# A minibinder on the face of a bacterial four helix bundle protein

We began with a 66-residue minibinder lying against the helices of its target, a bacterial four helix bundle protein.

The starting binder: MSKKEQEYMKEYYPFLIWAMEKLEKEGASDNPSKERKDELAEEFVRLKGLSDDYKAFFLRRINKIF

The target: MDKRTFSFESLDAYRVARRLVCEVYELQKRFPVEERYALCDQIRRAVISVTSNIAEGSGRKSYKEKIHFIEISFGSLTETFSQLINAQDLGYLSENDVENIRPLFNHVAALLSNLKKRYERESSKP

The two are predicted to dock like this:
Amino acid sequence: MDKRTFSFESLDAYRVARRLVCEVYELQKRFPVEERYALCDQIRRAVISVTSNIAEGSGRKSYKEKIHFIEISFGSLTETFSQLINAQDLGYLSENDVENIRPLFNHVAALLSNLKKRYERESSKP
Amino acid sequence: MSKKEQEYMKEYYPFLIWAMEKLEKEGASDNPSKERKDELAEEFVRLKGLSDDYKAFFLRRINKIF
């Protein structure tokens, strides 16, 4: 049986963002039960949007649309990090919890930037 | 999370980033073998001068996401 894989599955930004989703899901498990349908729900939706928008952009034919979805993905990444800061301010996470995961967020941000730059170069080719 | 686990977490995300970059260069990025995960964790703890309990923590954690 031939294994069908989508092109986005091999993108570095997508691969690392998948791991970020897993790590954020572990962190939100520490939030109190009253946040289940509030901050937990918000942060899960935001971090899943990071991967979803990378996948969406990969399926678009226009490089301008591809770039747009990478920008949306980046916005979802920053929204997720803002929600971790909210969790810290509310006492659900320590300063160390947020600072320890920050390099993973910065890494995903760099990979999204690199992917955007690749699409920008491709959009200017004859 | 225990005080000891808090110390492990300081090195866990650096380990994760480093390991994923290594796996990408190998083309085995999404499903490393158990043996390969063990080798990566061992290499990182040796590189950073960390004790074997860091290796155990890293492996327990990455088995949830790989």

Every structure and binding change here came from computer prediction, and none was measured.

The binder's first helix supplied most of the interface. Its Tyr12 and Tyr13 hydrogen-bonded to target Glu23, while Ile17 and Met20 lay on the target's surface nearby. A loop brought binder Asp30 to two target arginines, and the third helix and tail settled around target Arg19. Each design made one replacement in the best sequence so far, which I'll call the template.

## The tail and its approach

K64Y made predicted binding weaker. Lys64, on the binder's third helix, had formed a salt bridge with target Glu26, and with tyrosine there the model could not place the binder reliably. Losing a flexible, positive side chain beside an acid may have been the cost.

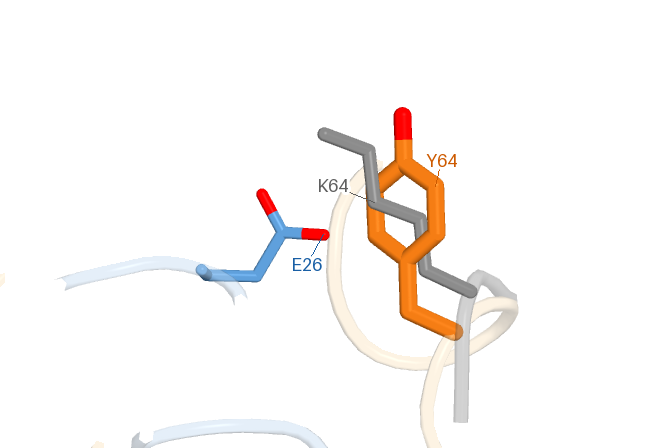
K64Y on the earlier pose beside target Glu26, with the old side chain gray, the new one orange and target residues blue, as in all the close-ups. Dashes in these pictures mark polar contacts in a single prediction; some don't hold up in repeat predictions, and the text doesn't count them.

Scoring of F66L placed it about level with the template in predicted binding. The binder's terminal phenylalanine had rested against target Arg19, whereas leucine only grazed it. That looser contact seemed tolerable in this background, but we kept phenylalanine.

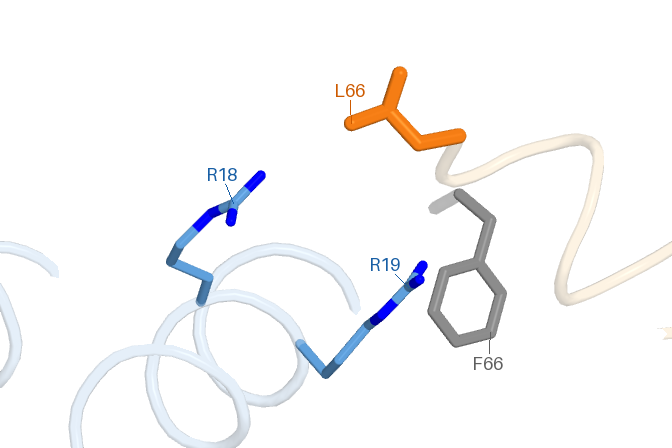
F66L with target Arg18 and Arg19.

## Along the first helix

Following E11L, predicted binding was enhanced, and this design became the template. Neither glutamate nor leucine at this first-helix position held a steady contact with the target, so the contacts don't explain the gain. Leucine may have favored the binder's own helix, though that is a guess.

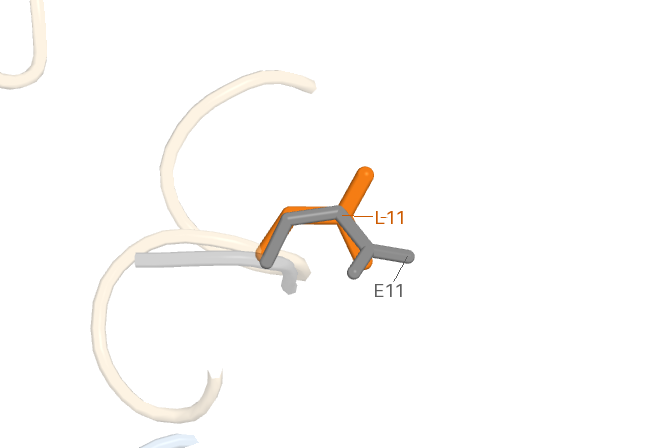
E11L, with no target residue close enough to draw.

Per the model, L16S probably lowered affinity a great deal. Binder Leu16 only brushed target Glu23 and Leu104 in this template, yet the serine design had no dependable docking position. A small polar side chain may have left the helix poorly supported.

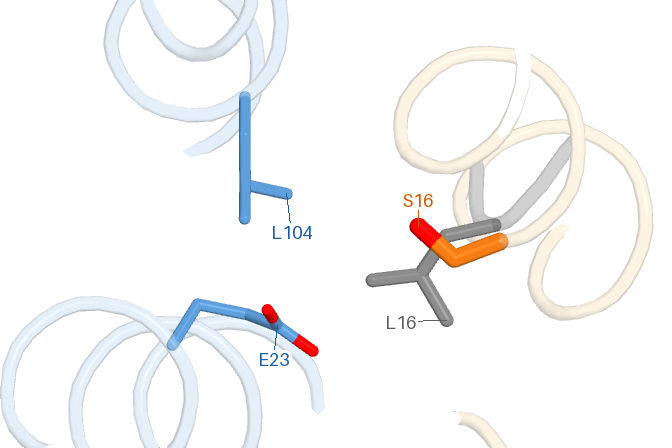
L16S on the earlier pose, with target Glu23 and Leu104.

## Back to the third helix

K64R came out roughly matched with the template as a predicted binder. By now binder Lys64 had no steady target contact, and arginine restored the salt bridge to target Glu26. Either positive side chain apparently served, with the bridge itself adding little, so lysine stayed.

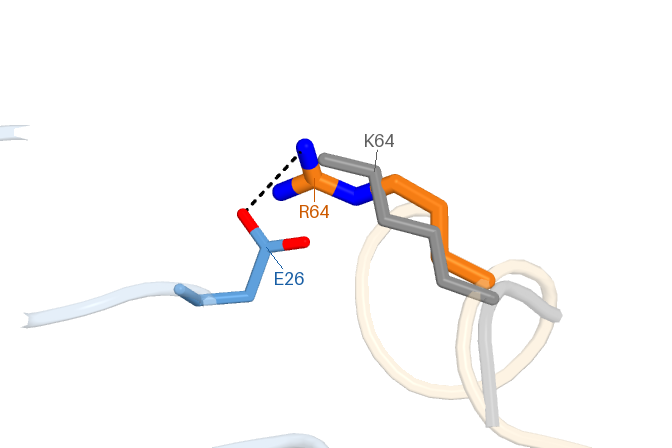
K64R with target Glu26.

## The middle of the first helix

L16F made predicted binding much weaker. Leucine's light touch on target Glu23 and Leu104 gave way to a complex the model could not settle. With serine and phenylalanine both faring badly, I would infer that this binder position needed leucine's size and shape as well as its hydrophobicity.

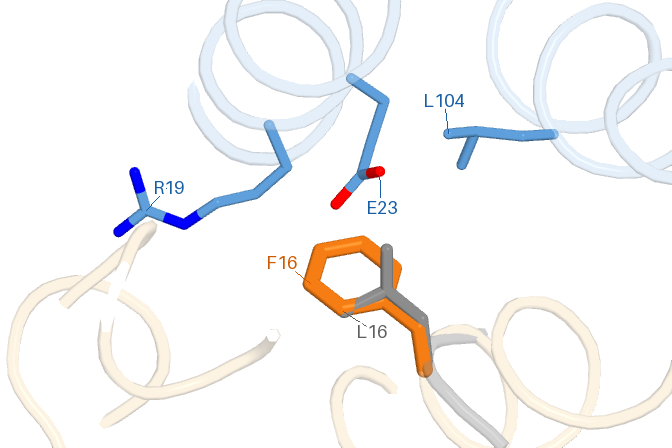
L16F on the earlier pose, with target Arg19, Glu23 and Leu104.

Scoring of I17Q put its predicted binding far below the template's. Binder Ile17 had nestled against target Pro103, Leu104 and His107, and with glutamine the placement became uncertain. A polar amide was presumably a poor partner for that largely nonpolar patch.

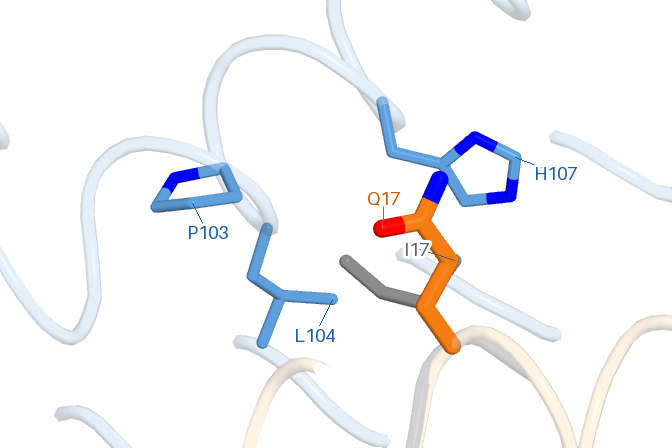
I17Q on the earlier pose, with target Pro103, Leu104 and His107.

## The loop and the nearby charges

Following D30W, predicted binding was reduced. Asp30, in the binder's loop, had leaned on target Arg15 and formed salt bridges with both Arg15 and Arg18. Tryptophan brought bulk and no charge, and the model found no convincing arrangement for it.

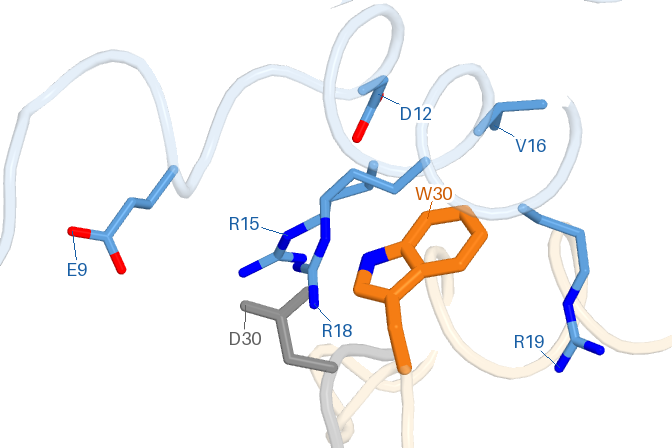
D30W with target Glu9, Asp12, Arg15, Val16, Arg18 and Arg19.

D30N, too, probably lowered affinity, according to the model. Asparagine still lay against target Arg15, but both salt bridges were gone. Binder Tyr12 and Leu16 picked up contacts with target Arg19, while binder Ile65 lost its backbone hydrogen bond there. Since asparagine is nearly aspartate's size, the two loop designs together pointed to the negative charge as what mattered.

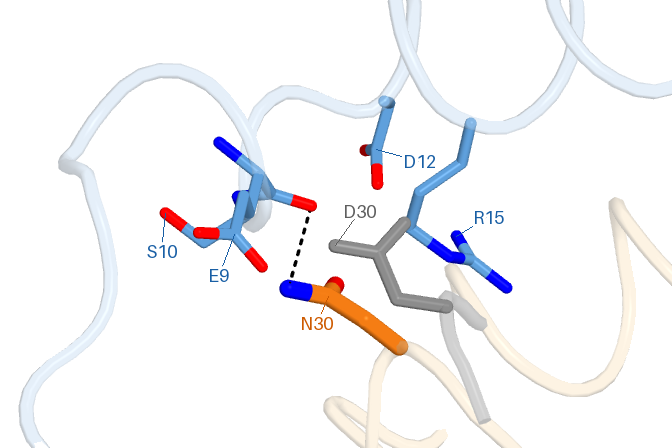
D30N, with the old binder laid onto the new pose, beside target Glu9, Ser10, Asp12 and Arg15.

E24H left predicted binding essentially unaltered. Glu24, on the binder's first helix, had pressed against target Asp12, putting two negative charges close together. Histidine kept the contact without that repulsion, but this relief alone seemed insufficient, and we stayed with glutamate.

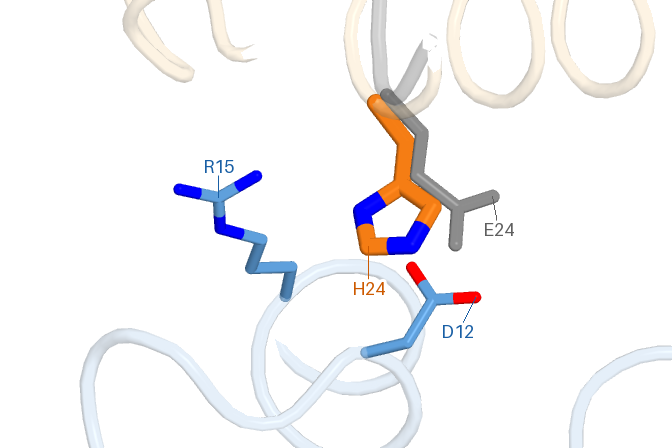
E24H with target Asp12 and Arg15.

## The first helix's contact face

With Y12A, the template remained by far the better predicted binder. Binder Tyr12 had both covered target Glu23 and hydrogen-bonded to it. Alanine could do neither, and no trustworthy complex emerged. Ring and hydroxyl left together, so we could not tell which mattered more.

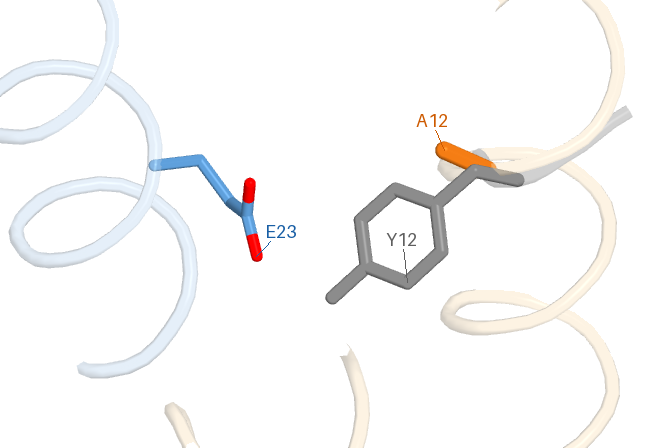
Y12A on the earlier pose, with target Glu23.

Following I17E, predicted binding dropped sharply. The model again lost its hold on the complex once isoleucine's contacts with target Pro103, Leu104 and His107 were disturbed. Neutral glutamine and charged glutamate had fared alike, suggesting that this patch wanted a hydrophobic partner.

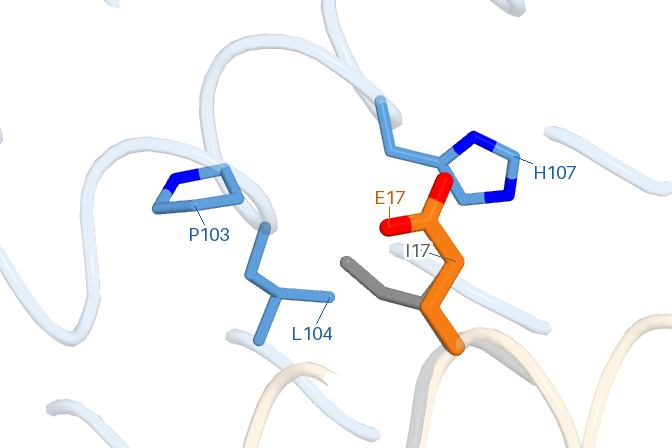
I17E on the earlier pose, with target Pro103, Leu104 and His107.

Per the model, Y13F probably boosted affinity, and it joined E11L in the template. Phenylalanine gave up tyrosine's hydrogen bond to target Glu23 but kept the packing against Glu23, Asn100, Ile101 and Leu104. Binder Ile65 also gained contact with target Glu23. Perhaps the hydroxyl cost more to bury than its bond repaid, particularly with binder Tyr12 and Arg61 available to that acid.

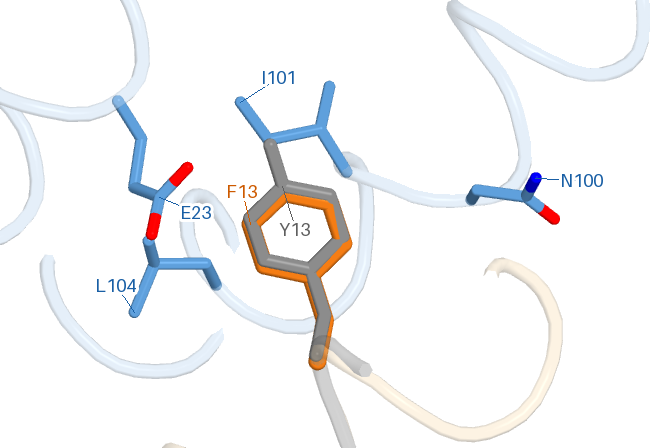
Y13F with target Glu23, Asn100, Ile101 and Leu104.

E24M made predicted binding stronger, and we carried it forward. In this template, binder Glu24 had a salt bridge to target Arg15 but still crowded the like-charged Asp12. Methionine traded both charge interactions for packing across target Asp12, Arg15 and Val16. Binder Met20 also reached target Arg15, and binder Glu21 gained a hydrogen bond to target His107. Given histidine's earlier tie, the broader packing likely counted for more than charge removal alone.

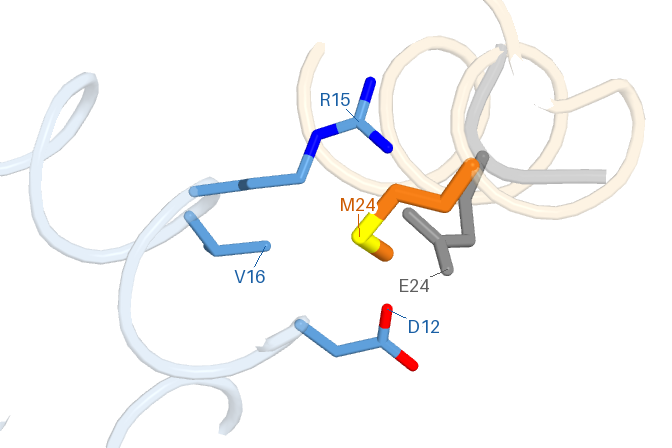
E24M with target Asp12, Arg15 and Val16.

## The tail and the aromatic contacts

Scoring of F66L on this newer template placed it lower in predicted binding. Leucine lay against target Arg19 as phenylalanine had, but other contacts shifted. Binder Ile65 lost its backbone hydrogen bond to target Arg19 and moved from target Glu23 to Glu26. Binder Met20 left target Arg15, while binder Leu16 met Arg19. The same replacement had been neutral earlier, so its effect appeared to depend on the surrounding interface.

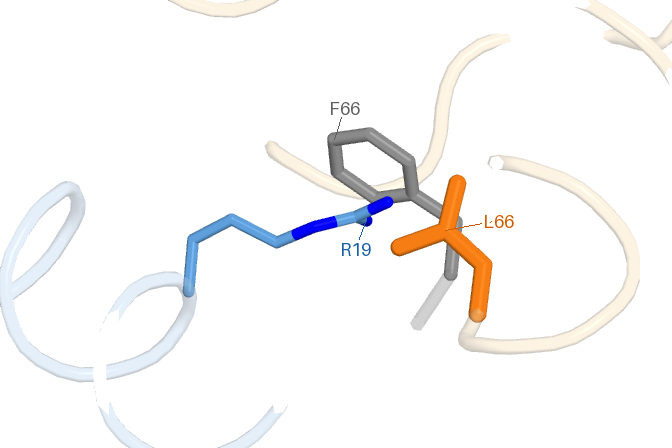
F66L with target Arg19.

Following F13W, predicted binding was greatly reduced. Binder Phe13 had fitted among target Glu23, Asn100, Ile101 and Leu104, whereas the tryptophan design could not be positioned with confidence. Set beside tyrosine and phenylalanine, this suggested a snug site with room for only a single ring.

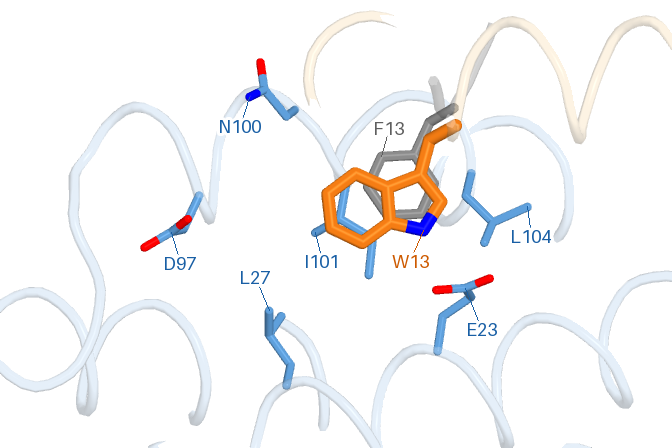
F13W with target Glu23, Leu27, Asp97, Asn100, Ile101 and Leu104.

## What this surface asked of a binder

The best design overall was E11L+Y13F+E24M, with a confidently modelled interface and far better predicted binding than the start.

Its sequence: MSKKEQEYMKLYFPFLIWAMEKLMKEGASDNPSKERKDELAEEFVRLKGLSDDYKAFFLRRINKIF

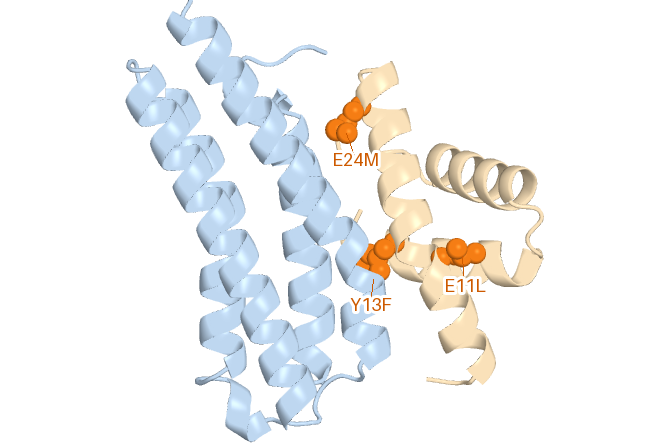
The whole final complex, with the target pale blue, the binder pale orange and side chains that differ from the start as orange spheres.

So what did the predictions favor? On the binder's first helix, they favored a plain phenyl ring at 13 beside target Ile101 and Leu104, hydrophobic isoleucine at 17 against target Pro103, Leu104 and His107, and flexible methionine at 24 across target Asp12, Arg15 and Val16. They preferred tyrosine at 12, bonded to target Glu23, and leucine at both 11 and 16, despite little or no direct contact.

Beyond that helix, they favored an acid at binder position 30 for target Arg15 and Arg18, lysine or arginine at 64, and phenylalanine at 66 beside target Arg19. Binder Met20, Glu21, Arg61 and Ile65 also made contacts, but were never varied.

The changes to avoid, by these predictions, were polar side chains at 17, a double ring at 13, shrinking 12 to alanine, a much smaller or bulkier residue at 16, tyrosine at 64, and losing the negative charge at 30.